Engineer: The target is a Nudix hydrolase domain-containing protein from the Parcubacteria group, and the binder is a 94-residue minibinder.

Target: MEGKHIEVIARAVIIHEETILLCKPKDGDYYYFPGGHVEFDEDSATALKRELKEEVDADVAHARFIGVWENQFMQGNMQKHEVNILFEARLASPNIKNMEDHIESMWVPLTEFKEAWILPASLKEKVIQWMEDKQVFFGSEKDGKRIV

Starting design: SEEEEDERYRELLIYLLQRLRELLERGEYREPAKEYKSILREISPRVKSRSLKQAVFYFLEALHYIQQGPEVNAEYQRNRLMNIIEYIRENRNQ

Structure prediction before any mutation:
């Protein structure tokens, strides 16, 4: 745990019939976008597909790169550095099954999504901006301050 | 009015951010962080300004990270809270 490293995370914006797929820790009160860590010798689109299969038993029918979001922050006294690779994705079927005991994934109405507490907070803001303009984005934030 | 209510929330957010920065310096932040999280979750749906609501989410995020683990880097977290204050001030009319 002492080594510093940059975490590469694949995440997805998945919309179906005015709802968006979000994840939530079962004992938590915040959401996050579905996905997970890109592993060694694995491309990010493959990581996204693997994580969705593992978490909700879902097959990704289509994934399109929409942006990168970089975040540097302090979690307690642990320094964190994340690079999030974002995709717009569509599932082969909207039927999902929660496969992990400590995570709950659910379809959230888009009207509720805008009011939801999502971590990272700046990533949510950037995704909302992307929904409006559909422009591929890059963003970077350090300690709650937008750098780019 | 909605503008008057948002101005009151803006004043409250800046006050709580400044107070938490003081408490971090003294090591007295843990109970206040829990209390502030509860307050922010209550007011979040009532805030109408887009930028002010985003500031509420930044504050909740900061509180979340402050509550992780048994120790915090107080100087680092105080600077993060100042960045949120600056964001609120720079985006006042948004």
């Amino acid at each position: 745990m002492e080594g510093k490293h940059i975490e590469v995370i694949a995440r997805a914006v998945i919309i179906h019939e005015e709802t968006i797929l979000l994840c939530k820790p079962k004992d938590g009160d915040y959401y996050y976008f579905p996905g997970g860590h890109v592993e060694f010798d694995e491309d990010s689109a493959t990581a996204l597909k693997r994580e969705l299969k593992e978490e909700v038993d879902a097959d990704v029918a289509h994934a399109r790169f929409i942006g990168v979001w970089e975040n540097q922050f302090m979690q307690g006294n642990m320094q964190k550095h994340e690079v999030n690779i974002l995709f717009e994705a569509r599932l082969a079927s909207p039927n999902i099954k929660n496969m992990e005991d400590h995570i709950e994934s659910m379809w959230v109405p888009l009207t509720e999504f805008k009011e939801a507490w999502i971590l990272p907070a700046s990533l949510k803001e950037k995704v909302i901006q992307w929904m409006e303009d559909k422009q591929v984005f890059f963003g970077s934030e350090k300690d709650g301050k937008r750098i780019v | 009015s909605e503008e008057e209510e948002d101005e009151r929330y803006r004043e409250l957010l800046i006050y709580l951010l400044q107070r938490l920065r003081e408490l971090l310096e003294r090591g007295e932040y843990r109970e206040p962080a829990k209390e502030y999280k509860s307050i922010l979750r209550e007011i979040s749906p009532r805030v109408k300004s887009r930028s002010l609501k985003q500031a509420v989410f930044y504050f909740l995020e900061a509180l979340h990270y402050i509550q992780q683990g048994p120790e915090v880097n107080a100087e680092y977290q105080r600077n993060r809270l100042m960045n949120i204050i600056e964001y609120i001030r720079e985006n006042r009319n948004q």

How does it sit?

Analyst: The structures and changes in binding are all computed, not measured. The binder's third helix lies across the target's Trp117, Leu119 and Ala121. Its second helix reaches the target's Asp29, while its fourth helix and the preceding loop meet the target's Phe73 to Asn77 stretch and Asp143.

Engineer: The first step edits the binder with Gln54Val + Gln68Lys. What happens?

Analyst: Predicted binding is much weaker. Both sit in the third helix. Valine still touches the target's Glu125 but cannot make glutamine's hydrogen bond to the Ala121 backbone, while lysine keeps the contact with the target's Gln75. Hydrogen bonds from the binder's Tyr58 and Gln77 also disappear. The lost bonds may explain the drop, though neither edit is tested alone.

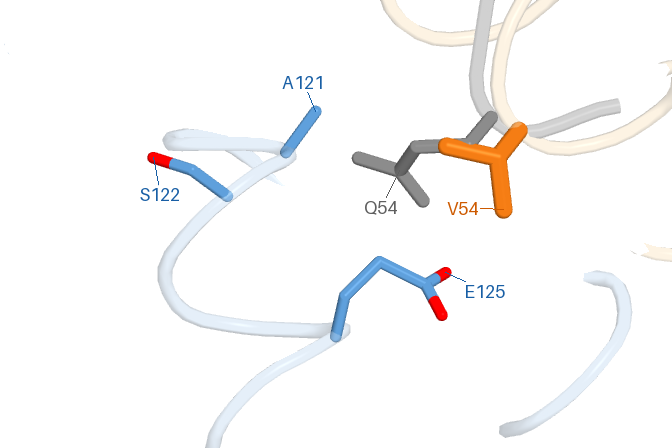
Gln54Val near the target's Ala121, Ser122 and Glu125, with the old side chain gray, the new one orange and target residues blue. Only one of the repeated predictions is pictured each time, with dashes for its possible hydrogen bonds; the description keeps to bonds found in a majority of the models.

Engineer: What about Gly69Ala + Gln77Phe on the starting design?

Analyst: Computed binding goes up, and this becomes the running best. In the loop, alanine rests against the target's Gly76 and Asn77, where glycine had no steady contact. In the fourth helix, phenylalanine trades a hydrogen bond to the target's Met74 backbone for packing against that residue. Both add nonpolar contact, which plausibly outweighs the hydrogen bonds lost here and elsewhere.

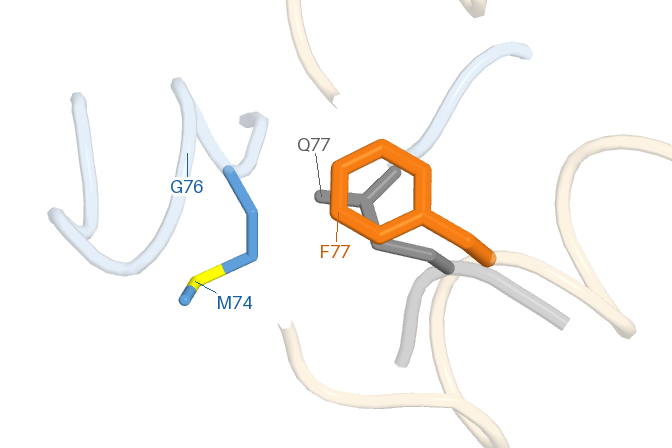
Gln77Phe beside the target's Met74 and Gly76.

Engineer: With those carried forward, what does Tyr76Arg + Phe77Arg do?

Analyst: It is a far poorer predicted binder, with no reliable placement on the target. Tyr76 was packing against and hydrogen bonding to the target's Met74 and Asp143, and Phe77 also lay against Met74. Adjacent positive charges are probably poor substitutes for rings around a methionine.

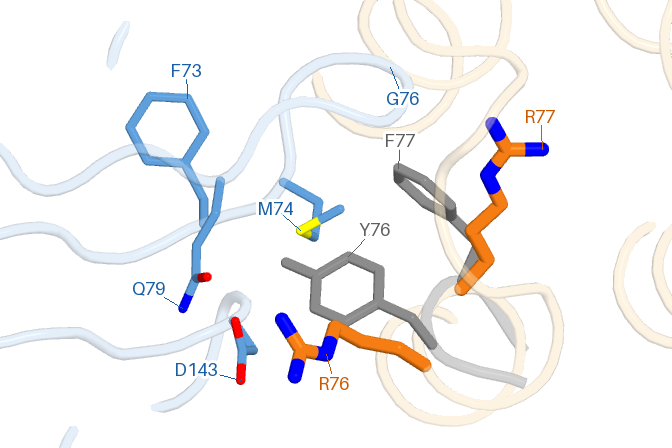
Tyr76Arg + Phe77Arg laid onto the earlier pose, near the target's Phe73, Met74 and Asp143.

Engineer: And Phe57Trp + Arg80Glu?

Analyst: Computed binding falls sharply, and the pose becomes uncertain. Phe57, in the third helix, fitted against the target's Ala116 and Trp117, where a larger ring may lack room. Arg80, in the fourth, lay against the target's Asp143, which could repel glutamate. Either could be responsible.

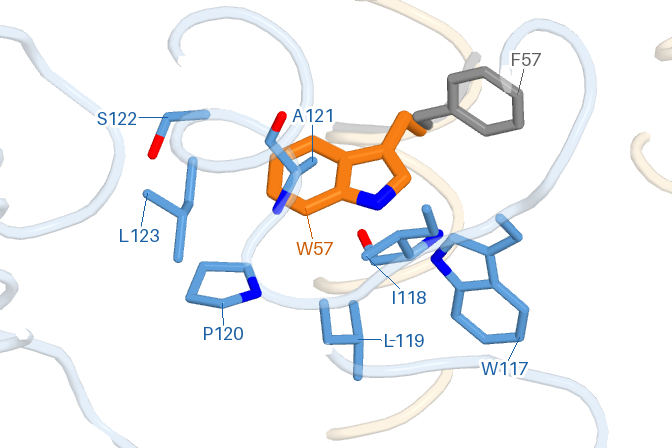
Phe57Trp laid onto the earlier pose, beside the target's Trp117, Leu119 and Ala121.

Engineer: How does Ala69Leu + Phe77Asp fare?

Analyst: Predicted binding is weaker. Leucine touches the target's Gly76 but no longer Asn77, and aspartate gives up the packing on Met74. Nearby, the binder's Tyr65 loses its backbone hydrogen bond and Gln68 its contact. Bulk may displace the loop, and a short acid seems ill suited to covering methionine.

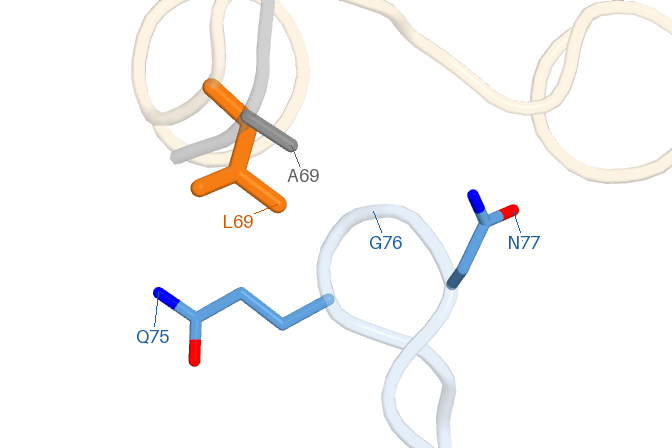
Ala69Leu beside the target's Gln75, Gly76 and Asn77.

Engineer: What comes of Lys37Met + Arg50Asn?

Analyst: A large drop in computed binding, without a dependable pose. Lys37, in the second helix, paired with the target's Asp29 and touched Trp117. Arg50, in the third, formed salt bridges with the target's Glu125 and Glu132. Neutral replacements cannot form those bridges, which suggests that charge pairing matters at one or both sites.

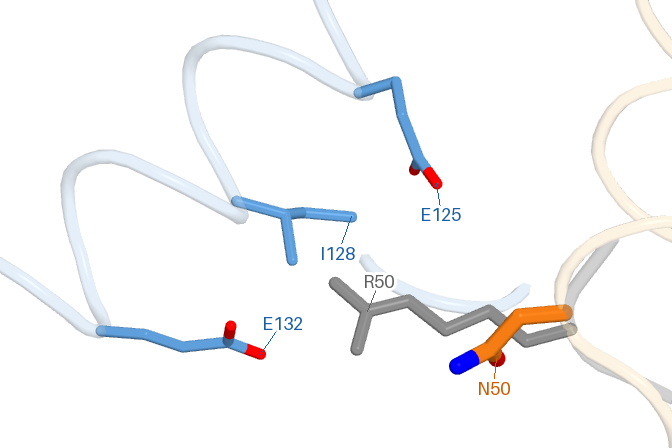
Arg50Asn laid onto the earlier pose, near the target's Glu125, Ile128 and Glu132.

Engineer: Suppose the step is His64Tyr + Ala69Gly.

Analyst: Predicted binding is about the same, so the running best stays. In the third helix, tyrosine keeps histidine's packing on the target's Tyr30, Trp117 and Leu119 and adds a hydrogen bond to Tyr30. Glycine loses alanine's contacts, while the binder's Gln68 and Glu71 gain backbone hydrogen bonds. Gains and losses may cancel.

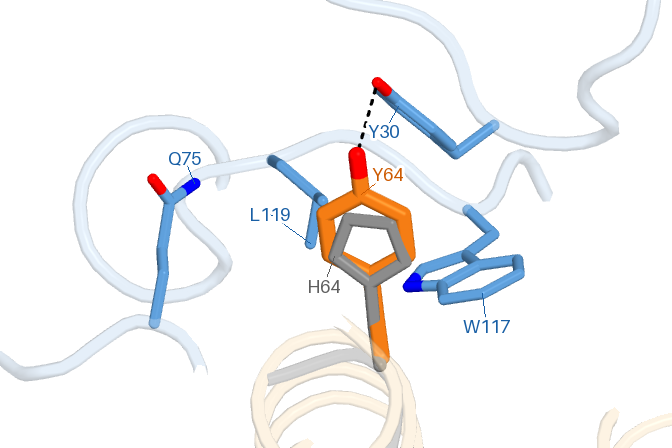
His64Tyr among the target's Tyr30, Gln75, Trp117 and Leu119.

Engineer: And Arg41Met + Tyr58Leu?

Analyst: Computed binding hardly moves, and neither edit is kept. In the second helix, methionine retains arginine's contact with the target's Trp117 but loses Asp29. In the third, leucine only grazes the target's Ala121 and Ser122, where tyrosine packed. New contacts from the binder's Glu71 and Asn73 may compensate, and the ring at 58 appears dispensable.

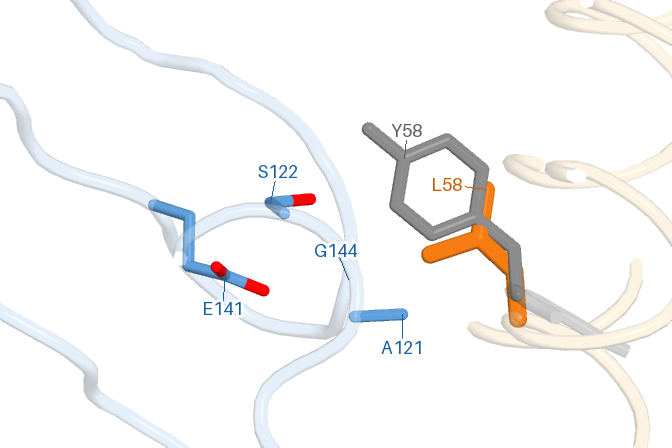
Tyr58Leu near the target's Ala121, Ser122, Glu141 and Gly144.

Engineer: What does Ala69Asn + Tyr76Val give?

Analyst: A much poorer predicted binder that has no trustworthy pose. Valine lacks the reach and hydroxyl with which tyrosine spanned the target's Met74 and Asp143. Asparagine puts a larger, polar group where alanine met the target's Gly76 and Asn77. I suspect the missing tyrosine, but the pair cannot be separated.

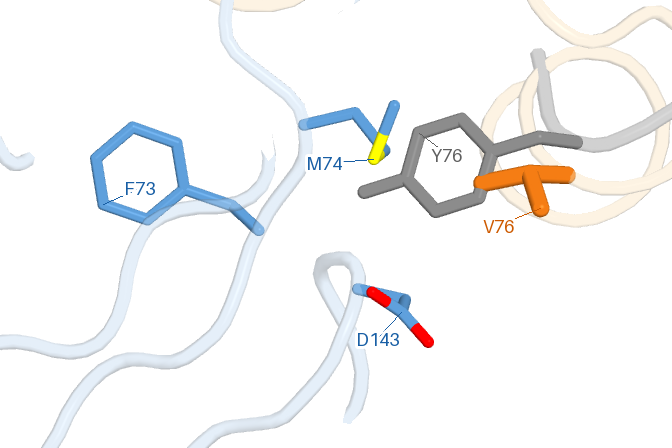
Tyr76Val laid onto the earlier pose, near the target's Phe73, Met74 and Asp143.

Engineer: How about Arg80Ser + Glu86Tyr, both in the fourth helix?

Analyst: Predicted binding is far weaker, and the placement is again uncertain. Glu86 only brushed the target's Lys145, whereas Arg80 lay against Asp143. Serine adds no repelling charge, so simply losing the long, positive side chain may be costly, although the new tyrosine could contribute.

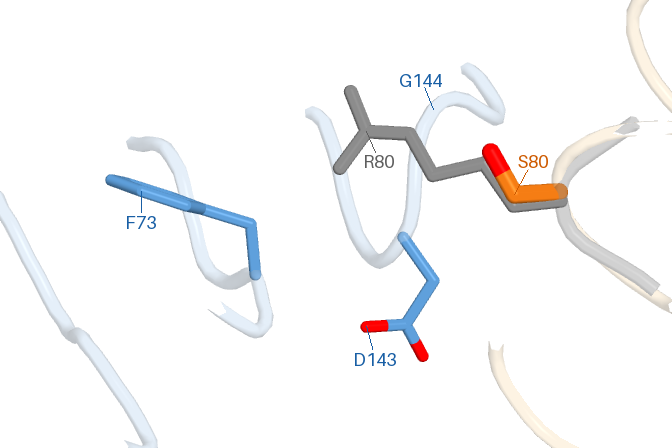
Arg80Ser laid onto the earlier pose, near the target's Phe73, Asp143 and Gly144.

Engineer: What happens with Arg41Lys + Tyr58Lys?

Analyst: Predicted binding is stronger, making this the running best. Lys41 forms a salt bridge with the target's Asp29, replacing arginine's hydrogen bond to that backbone and its contact with Trp117. Lys58 exchanges tyrosine's packing for a hydrogen bond to the target's Ser122 and a salt bridge with Glu141. That acid lies near the binder's Glu61, so lysine may also ease their repulsion.

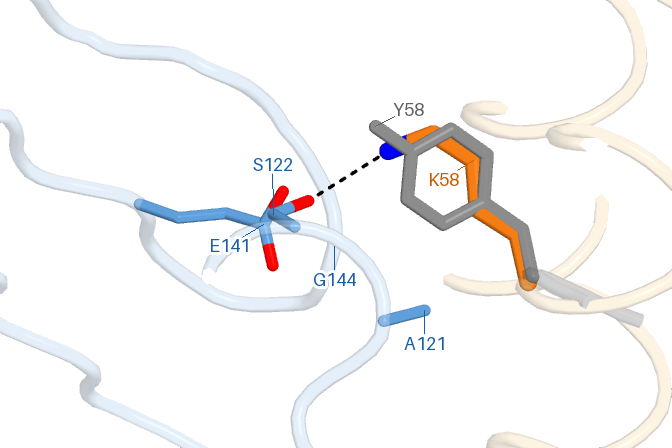
Tyr58Lys near the target's Ala121, Ser122, Glu141 and Gly144.

Engineer: From that design, what does Lys58Tyr + Ala69Gly do?

Analyst: Computed binding goes down. Tyrosine regains its packing and hydrogen bonds to the target's Glu125, but the Glu141 salt bridge is gone. Glycine sheds the contacts with the target's Gly76 and Asn77, though the binder's Glu71 gains hydrogen bonds. Lys41 is still present, so the loss points to Lys58, Ala69 or both.

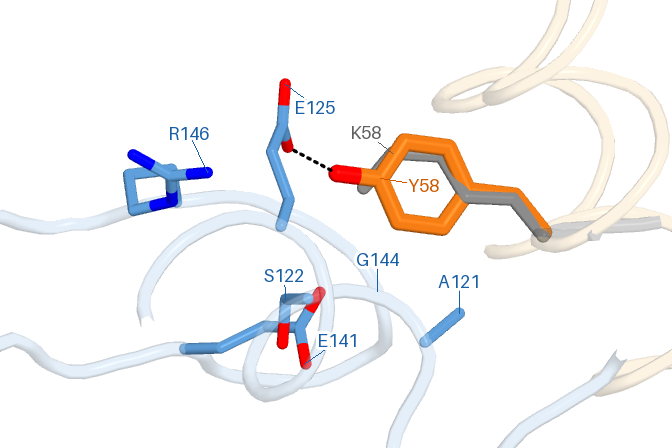
Lys58Tyr near the target's Ala121, Ser122, Glu125 and Glu141.

Engineer: And Ser51Ala + Leu60Met, in the third helix?

Analyst: Predicted binding is essentially unchanged, so the running best stands. Position 51 has no steady target contact either way, and methionine lies against the target's Trp117 as leucine did. The binder's Phe57 gains a backbone hydrogen bond, while Arg50 loses its bridge to the target's Glu132.

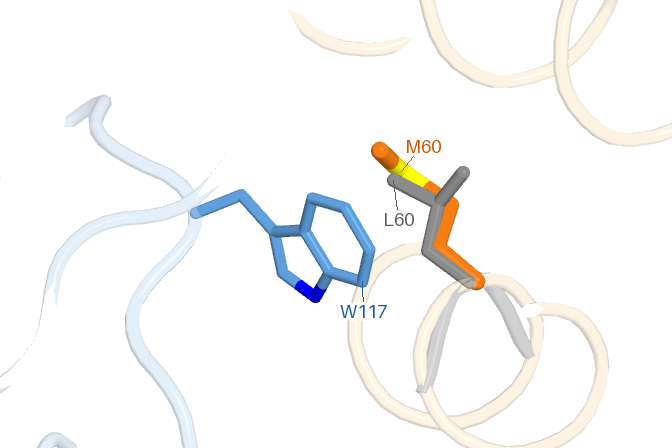
Leu60Met beside the target's Trp117.

Engineer: What about Glu2Asp + Leu60Met?

Analyst: Computed binding stays about level, and these edits are also left behind. Position 2, in the first helix, makes no lasting contact with the target, and methionine again covers its Trp117. Together these steps suggest that either nonpolar side chain serves at 60.

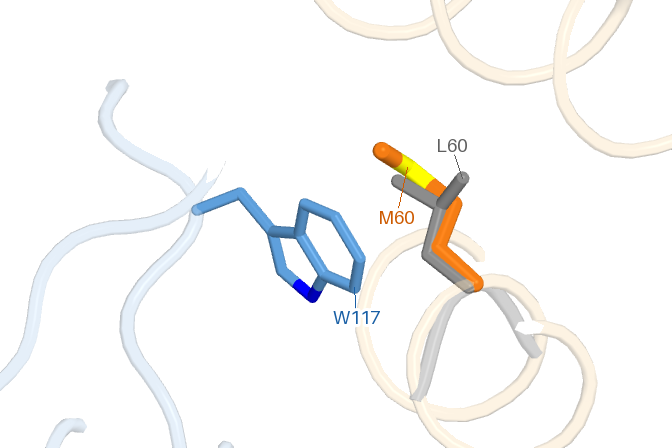
Leu60Met against the target's Trp117.

Engineer: How does Lys41Met + Leu63Ile turn out?

Analyst: It is a poorer predicted binder. Methionine moves to the target's Trp117 and abandons the Asp29 salt bridge, a plausible cost. Methionine was tolerated earlier, but it then replaced an arginine without that bridge. Position 63 has no steady target contact, although a beta-branched isoleucine could unsettle the third helix.

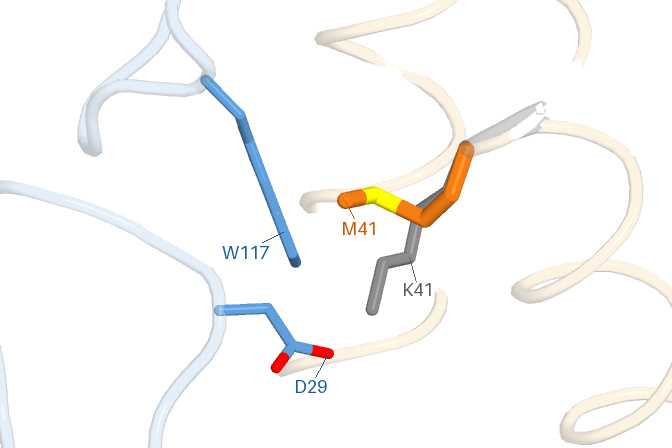
Lys41Met near the target's Asp29 and Trp117.

Engineer: And Tyr65Asn + Tyr76Asp?

Analyst: Computed binding drops steeply, and the binder adopts a different pose. Tyr65, in the third helix, packed against the target's Phe73 and Gln75 and made a backbone hydrogen bond with Gly76. Tyr76 spanned the target's Met74 and Asp143. Neither replacement holds a steady contact, suggesting that small polar groups cannot anchor this patch.

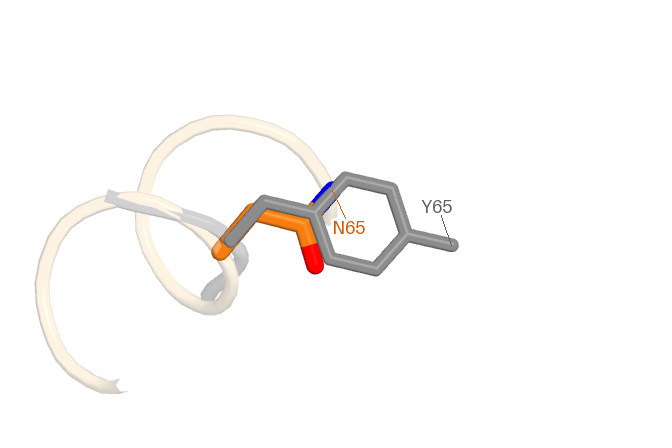
Tyr65Asn with the old binder laid onto the new pose, and no target residue close enough to draw.

Engineer: Which design comes out best overall?

Analyst: The one carrying Arg41Lys + Tyr58Lys + Gly69Ala + Gln77Phe. Its predicted binding is much stronger than the starting design's, and its modelled interface is confident.

Final design: SEEEEDERYRELLIYLLQRLRELLERGEYREPAKEYKSILKEISPRVKSRSLKQAVFKFLEALHYIQQAPEVNAEYFRNRLMNIIEYIRENRNQ

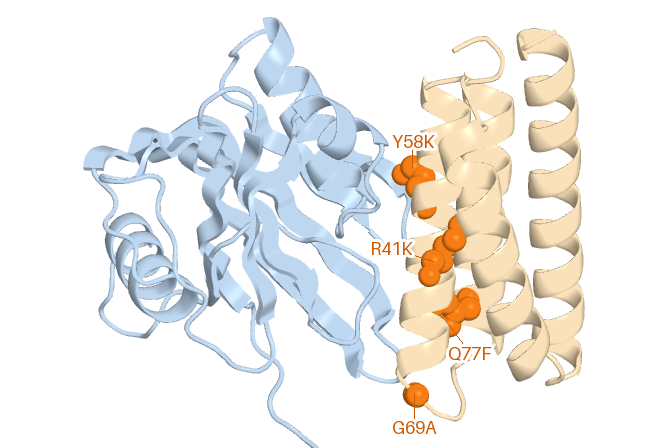
The final complex, with the target pale blue, the binder pale orange and the side chains that differ from the start as orange spheres.

Engineer: So what does this target want from a binder?

Analyst: The predictions favor nonpolar packing flanked by positive charges, though paired edits leave individual contributions uncertain. Around the target's Trp117 and Leu119, they favor the binder's Phe57, leucine or methionine at 60, and histidine or tyrosine at 64, with Gln54 hydrogen bonding to the target's backbone nearby. Along the target's Phe73 to Asn77, they favor the binder's rings at 65, 76 and 77 and a small alanine at 69.

For the target's acids, they favor the binder's Lys37 and Lys41 at Asp29, Arg50 at Glu132, Lys58 at Glu141 and Arg80 at Asp143. The changes to avoid, by these predictions, are removing those charges, swapping the rings for small or charged side chains, and adding bulk at 57 or 69.